A nanobody against a Butyrivibrio DUF1934 protein

The starting design is a 115-residue nanobody that sits on a DUF1934 domain-containing protein from Butyrivibrio, using mainly CDR2 and nearby framework to cover a patch of strands and loops. All structures and binding effects described here, however plausible, are computed rather than measured. Residues are numbered sequentially along each chain, not by an antibody scheme.

Target sequence: MEKKANITVIGIHDRGESSPDTIESKGTCTWDVTDDGTNVIKGDEAKDESGEMVTTSFRITPTRIKMVRKGSFASVMVFEKGVDHVSTYNTPYGAMDMKVKTDILEVTEEKDHLCAHVKYVLEMDGQVTSNSDIKIDIESI

Starting design: QVQLQESGGGLVQAGGSLRLSCAASGSIINVDYVTWYRQAPGKQREWVATMFELGGRKYASSVEGRFTLSRDNAKNTVYLQMNSLKPEDTAVYYCNLEKSGREYWGQGTQVTVSS

A model of the two together, with the target as the first chain:
Amino acid sequence: MEKKANITVIGIHDRGESSPDTIESKGTCTWDVTDDGTNVIKGDEAKDESGEMVTTSFRITPTRIKMVRKGSFASVMVFEKGVDHVSTYNTPYGAMDMKVKTDILEVTEEKDHLCAHVKYVLEMDGQVTSNSDIKIDIESI
Amino acid sequence: QVQLQESGGGLVQAGGSLRLSCAASGSIINVDYVTWYRQAPGKQREWVATMFELGGRKYASSVEGRFTLSRDNAKNTVYLQMNSLKPEDTAVYYCNLEKSGREYWGQGTQVTVSS
Repeated sequence: MEKKANITVIGIHDRGESSPDTIESKGTCTWDVTDDGTNVIKGDEAKDESGEMVTTSFRITPTRIKMVRKGSFASVMVFEKGVDHVSTYNTPYGAMDMKVKTDILEVTEEKDHLCAHVKYVLEMDGQVTSNSDIKIDIESI
Repeated sequence: QVQLQESGGGLVQAGGSLRLSCAASGSIINVDYVTWYRQAPGKQREWVATMFELGGRKYASSVEGRFTLSRDNAKNTVYLQMNSLKPEDTAVYYCNLEKSGREYWGQGTQVTVSS
């Protein structure tokens, strides 16, 4: 049965250009658990730090997290420890190969509380663009 | 409403370097892309380089290897480091930012490379 929850996502992104960027988003979401035990998190529309309306959704298991961000520019990232995930990132200026290399993936599942911690490296066209640390906290209302 | 202001242009001898800045009046975290264009007198505006939200970068072939994009999100600023400058790099350089389907333009900064 689908339930409402609060979601907090804190990302620390080291892009190699200056000090790391910390991005925090807080909002509400729906939380459902599929028959195979996958946590399906659908974020309500919210403003990010720049004032943009974005929607972020997650599919979370103890071994794999899929993050889908929808807005002006949709992106899909898959995190799986020990498995590099490759996709194509399409832009008006051409396509880029995107690779996500997951160093840490930890998931704590409780009845009313779901926590995830991901550390990963992002490569675009073979070049490292970010070392990122993301913490996701979901608590049922 | 995002306002952009370029700076860092000037006169430099061939082989020299300049760093252009594009300062935004608001956060540049999660903008779709930031692009530099340039326009020389009597020529059409040409694309120079684009930085994307996820950190990917694309460069025009005429500048690849010489120009480098970077950013400082705490200062809401994108940089274009221009090395090994040539007289043909002489132009007004414009910063363009796209966010939520809207484009914002700066006023431009003049770069002049003497031989």

Binder L54 lies against target M77, Y89, L122 and M124, and binder F52 against target T91, Y93 and M96. Binder Y33, Y37, W47 and T50 also surround target Y93. Binder R57 and K58 form salt bridges with target E17 and D125, respectively, while CDR3 contributes a backbone hydrogen bond from S100 to target S72. This design is the first incumbent, the running best on which each trial is built and against which it is judged.

Trial 1, S27T/F52L/G101R, is predicted to be neutral. Binder L52 keeps target T91 and M96 but trades Y93 for Y89. Binder R101 reaches target S50 and S72 and forms a salt bridge with E52, while position 27 makes no lasting contact in either form. The new salt bridge brings no net gain in this combination, and the incumbent stays.

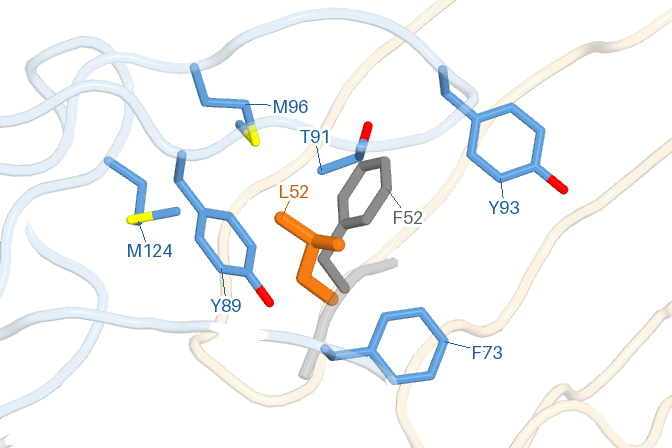
F52L, with the old side chain in gray, the new one in orange, and target residues including Y89, T91, Y93 and M96 in blue. These views use one predicted model apiece and draw its polar contacts as dashes; some don't hold up in repeat predictions, and the text doesn't count them.

In trial 2, G55L/S100R is predicted to bind far worse. Binder G55 had grazed target T129 and S100 had bonded to target S72, but the variant cannot be placed reliably on the target. Either larger side chain might obstruct docking, though there are no trustworthy new contacts to show this.

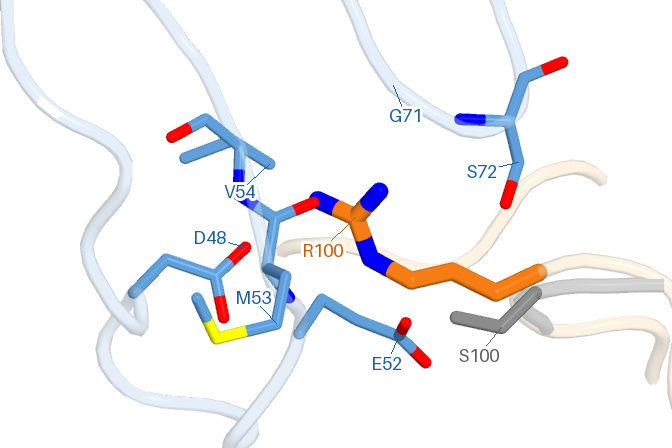
S100R, with the variant laid onto the earlier design's pose, near target D48, E52 and S72.

Trial 3 makes F52Y, and predicted binding is about the same. The tyrosine keeps target T91 and M96, exchanges Y93 for F73 and Y89, and adds a hydrogen bond to T91. That bond may only repay the cost of taking a hydroxyl out of water. The incumbent keeps phenylalanine.

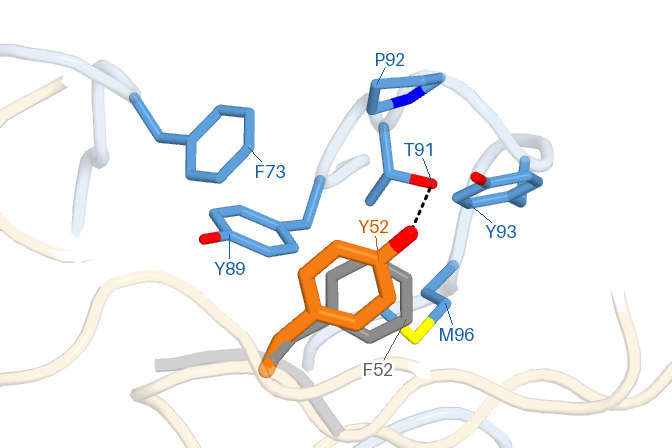
F52Y among target F73, Y89, T91, Y93 and M96.

With G56I/S100M in trial 4, the modelled interface deteriorates sharply. Binder G56 had lain lightly against target M96, M124 and T129, and the variant has no dependable docked position. A branched side chain may not fit where the glycine sat, but its effect cannot be separated from that of S100M.

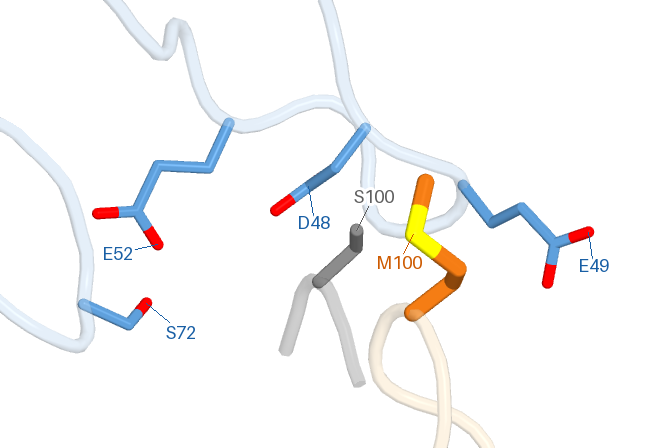
S100M beside target D48, E49, E52 and S72.

Trial 5, S100A, leaves predicted binding essentially unchanged. Contact with target S50 replaces the backbone hydrogen bond to S72, and binder R57 and R71 lose their polar links to target E17. The serine therefore seems dispensable, but alanine offers no advantage and is not adopted.

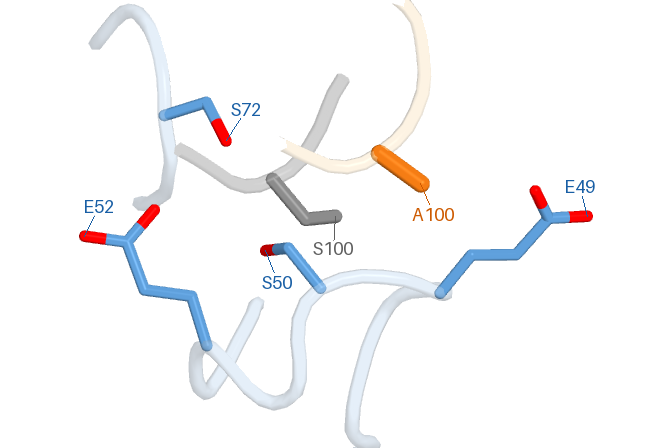
S100A with target E49, S50, E52 and S72.

Trial 6 introduces E98K, which is predicted to be beneficial. The glutamate had no stable target contact, and the lysine only brushes target S72. The gains come elsewhere: binder F52 meets target Y89, binder S100 forms a backbone-to-backbone hydrogen bond with target E49, and binder R102 rests against that same glutamate. Reversing the charge plausibly lets CDR3 settle closer to the acidic target stretch of D48, E49 and E52. E98K joins the incumbent.

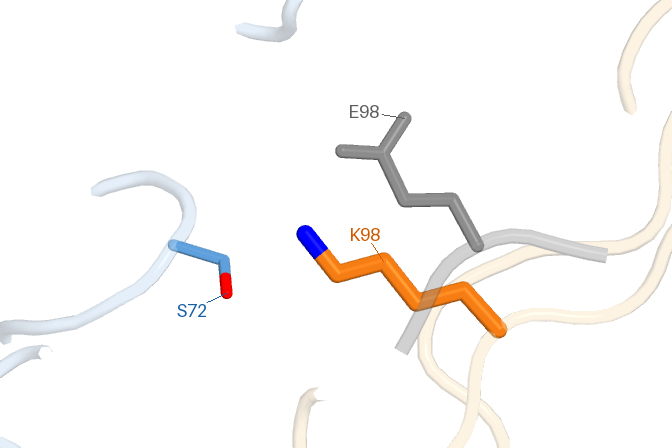
E98K next to target S72.

In trial 7, L54I/G55H is predicted to bind worse. Binder I54 retains target L122 and the backbone hydrogen bond to T129, but gives up M77, Y89 and M124 for H13 and R15. Binder H55 now touches target Y89 and M124 instead. This suggests that position 54 has been displaced from its hydrophobic site, with histidine a poor substitute, although either mutation could be responsible.

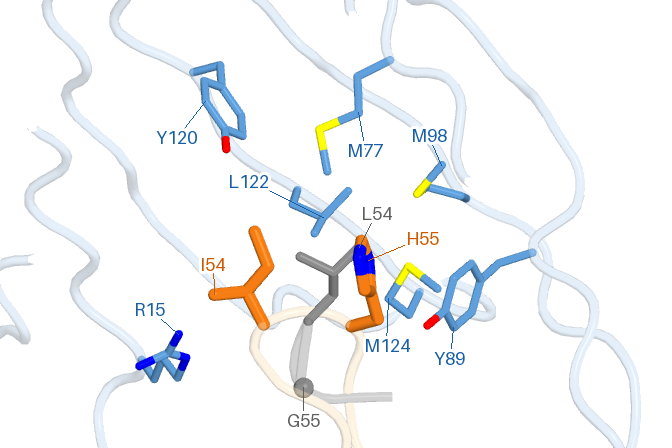
L54I/G55H amid target R15, M77, Y89, L122 and M124.

G56S, in trial 8, is predicted to be deleterious. The serine presses more closely on target M96 and M124 than glycine did. Although some contacts form elsewhere, binder K58 loses its salt bridge to target D125 and its hydrogen bond to the A95 backbone, and binder F52 leaves target Y89. Even a small side chain here appears to unsettle its CDR2 neighbours.

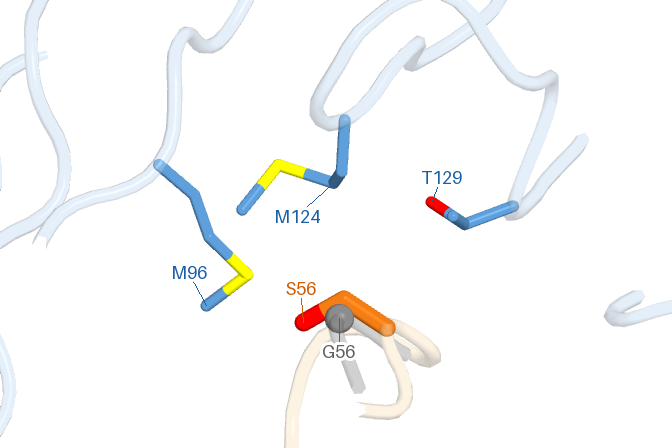
G56S against target M96, M124 and T129.

Trial 9 combines D32N/T50F/E53I, and the modelled interface improves. Where binder T50 met only target Y93, F50 spans T91, P92, Y93 and M96. Binder position 53 exchanges a salt bridge with target R69 for nonpolar contact with target F73, which binder N32 touches more lightly than D32 did. The nanobody shifts, bringing its F52 onto target F73 and its T35 onto target Y93, while its L54 leaves target M77. Broader hydrophobic coverage is a likely explanation, but no single mutation can take the credit. All three are carried forward.

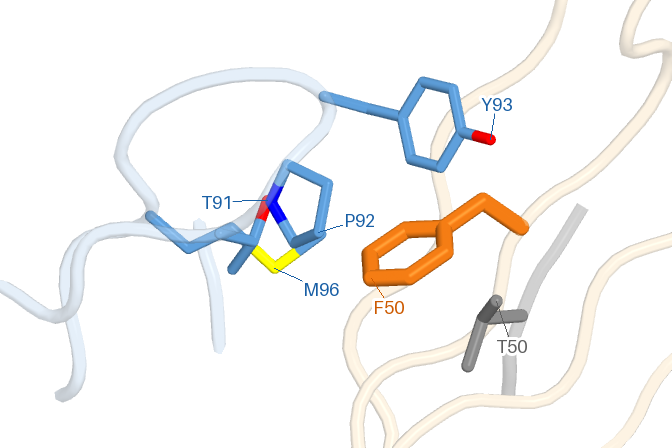
T50F with target T91, P92, Y93 and M96.

Trial 10, F52G/R57K, is predicted to bind worse. Binder F52 had been touching target F73, Y89, T91, M96 and M124, and glycine holds none of them. Binder K57 keeps the positive charge but not the arginine's salt bridge to target E17. Both the gap left by the ring and the lost ion pair could contribute.

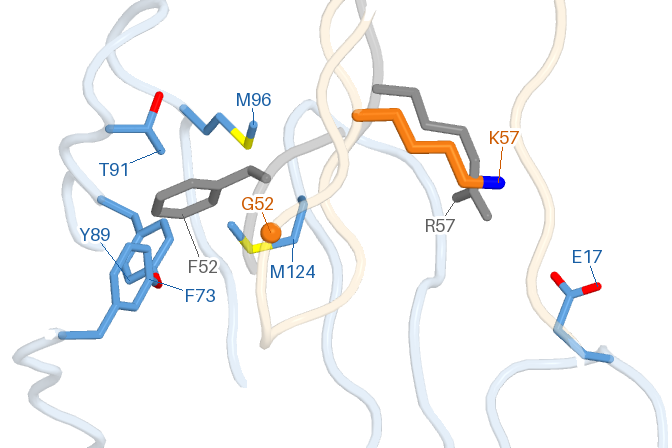
F52G/R57K with target E17, F73, Y89, T91, M96 and M124.

In trial 11, N32D/G56A/S100R is predicted to be strongly deleterious. Each new binder residue makes contact: D32 with target F73, A56 with target M96 and M124, and R100 with target D48 and the E49 backbone. However, the nanobody moves, so that its F50 loses target P92 and its F52 loses target F73 and T91. The local gains probably fail to make up for the disturbed aromatic packing.

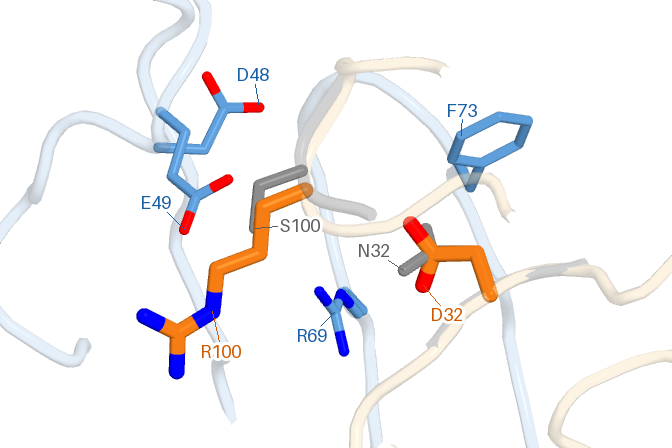
S100R and N32D, with the old binder laid onto the new pose, near target D48, E49, R69 and F73.

Trial 12 makes G55A, and the modelled interface deteriorates badly. The alanine only skims target R15 and T129, yet binder L54 loses target F73 and Y89, and binder F52 loses target T91. Glycine allows backbone angles that other residues adopt poorly, so one added methyl group may be enough to reshape the loop that presents these side chains.

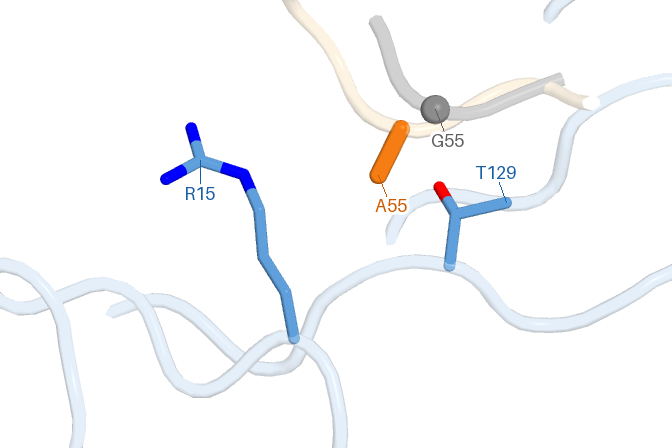
G55A near target R15 and T129.

N30L/N32D/G56A, in trial 13, is predicted to bind far worse. Binder L30 meets target I23 in place of the asparagine's faint contacts with D48 and E49, and position 32 changes little. Binder A56 again presses on target M96 and M124, while binder F50, L54 and K58 lose target P92, Y89 and Y93, respectively. Crowding at position 56 would agree with G56S, although both trials containing G56A also contain N32D.

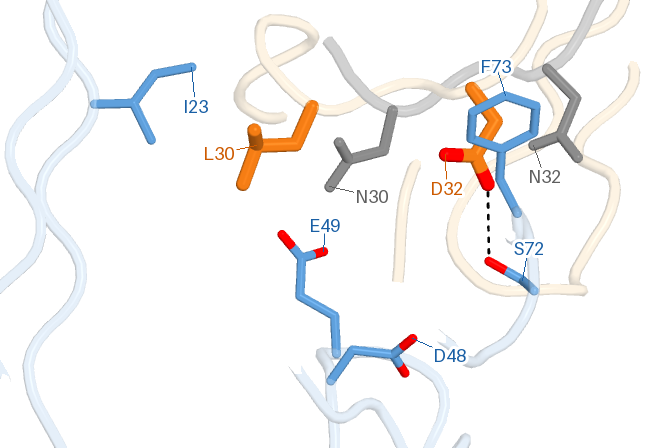
N30L and N32D with target I23, D48, E49, S72 and F73.

Trial 14 introduces I29K/N30R, and predicted binding falls steeply. Binder K29 forms a salt bridge with target D21 but loses the isoleucine's contact with target I23, which binder R30 hardly reaches. The salt bridge from binder R57 to target E17 and the hydrogen bond from binder N73 to target D21 also disappear. The new charge pair seems to come at the expense of both a hydrophobic contact and an existing polar network.

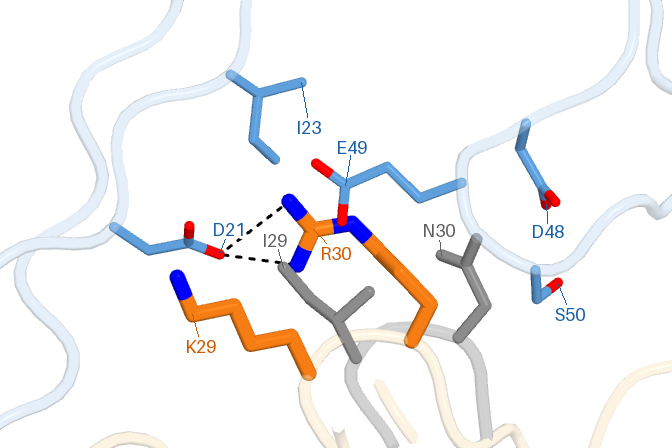
I29K/N30R beside target D21, I23, D48 and E49.

In trial 15, F52H/L54I is predicted to be highly deleterious. Binder H52 keeps target F73 and Y89 and hydrogen-bonds to the latter, but lets go of T91, M96 and M124. Binder I54 keeps target L122 and M124 while losing F73 and Y89. A smaller, more polar ring and a side chain branched nearer the backbone probably fill this hydrophobic surface less well.

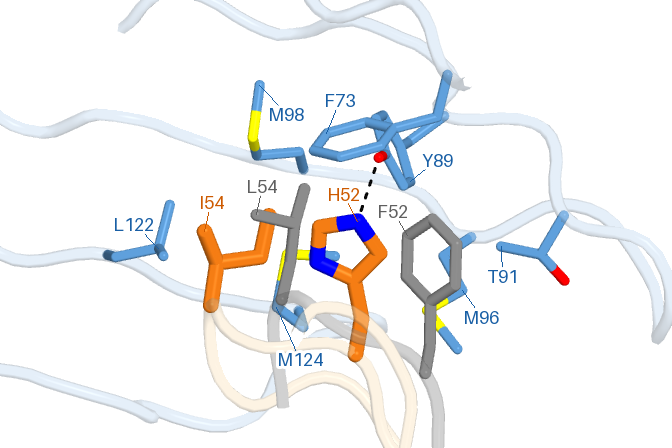
F52H/L54I among target F73, Y89, T91, M96, L122 and M124.

Trial 16, L54F/G101N, is predicted to bind better. Binder F54 keeps all the leucine's partners, including the backbone hydrogen bond to target T129, and extends to target S75, M77 and M98. Binder N32 also settles against target F73. Position 101 has no persistent contact before or after, so fuller packing by the ring is the likelier cause, though it is not tested alone. Both mutations enter the incumbent.

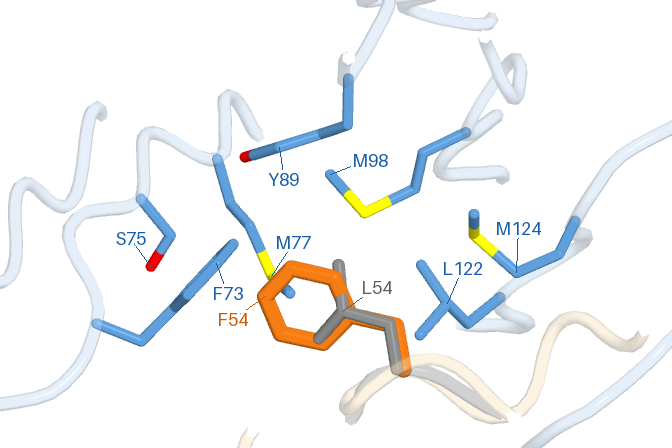
L54F surrounded by target F73, S75, M77, Y89, M98, L122 and M124.

K99R, in trial 17, is predicted to be neutral. The lysine's hydrogen bond to target S50 gives way to glancing contacts with S50, E52 and S72. That bond apparently matters little, at least while the positive charge is preserved. The incumbent retains lysine.

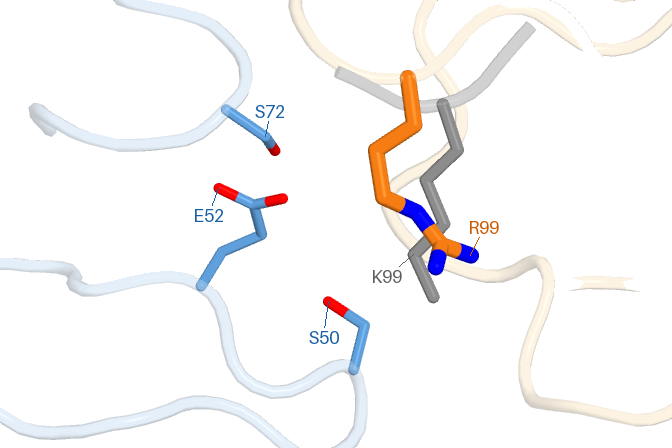
K99R near target S50, E52 and S72.

With F52G/G56D in trial 18, the modelled interface deteriorates greatly. Binder position 52 again loses its target contacts, D56 lies against target M96 and M124, and binder F54 loses target S75 and M124. Removing the ring and placing a carboxylate against methionines are both likely to be costly, and a new salt bridge from binder R71 to target D21 does not rescue the variant.

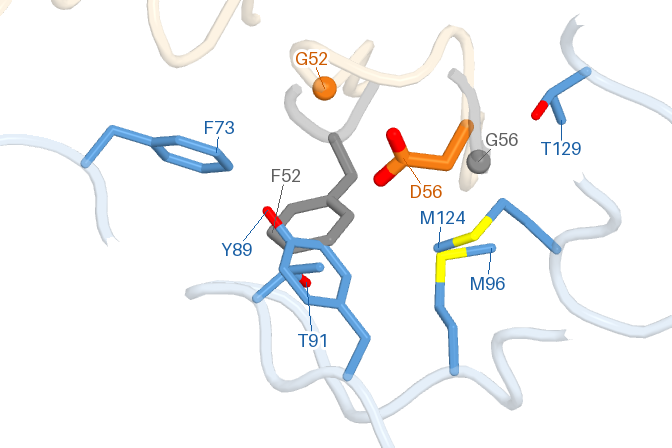
F52G/G56D with target F73, Y89, T91, M96, M124 and T129.

The best design overall is the incumbent from trial 16. It carries D32N/T50F/E53I/L54F/E98K/G101N and is predicted to bind far better than the starting design, with a confidently modelled interface.

Final design: QVQLQESGGGLVQAGGSLRLSCAASGSIINVNYVTWYRQAPGKQREWVAFMFIFGGRKYASSVEGRFTLSRDNAKNTVYLQMNSLKPEDTAVYYCNLKKSNREYWGQGTQVTVSS

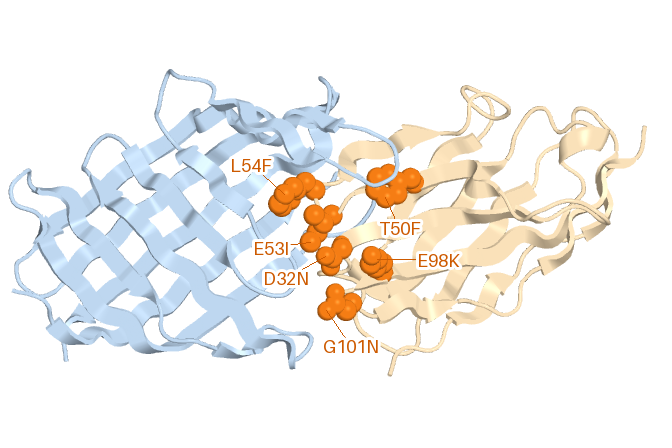
The whole final complex, with the target in pale blue, the binder in pale orange, and side chains that differ from the start as orange spheres.

Against this target, the predictions favor a hydrophobic, largely aromatic CDR2. Binder F50 covers the target loop from T91 to M96, F52 spans target F73, Y89, T91, M96 and M124, I53 leans on target F73, and F54 fills the methionine-rich site around target M77, M98 and M124. The gains at positions 50, 53 and 54 all come with companion mutations. Position 52 appears to need a large, mostly nonpolar side chain: variants with tyrosine or leucine are neutral in the starting background, whereas later ones containing glycine or histidine fare worse.

Around this core, the predictions favor keeping binder T35, Y37 and W47 at target Y93, a hydrophobic I29 at target I23, and the salt bridges from binder R57 and K58 to target E17 and D125. Lysine is preferred to glutamate at binder position 98, but added positive charge is no general remedy, and the conservative changes at 99 and 100 make little difference. The predictions disfavor the variants with isoleucine at 54 or a basic pair at 29 and 30. Above all, they favor leaving binder G55 and G56 as glycine, since every variant that replaces either, even with a lone alanine or serine, is predicted to bind worse.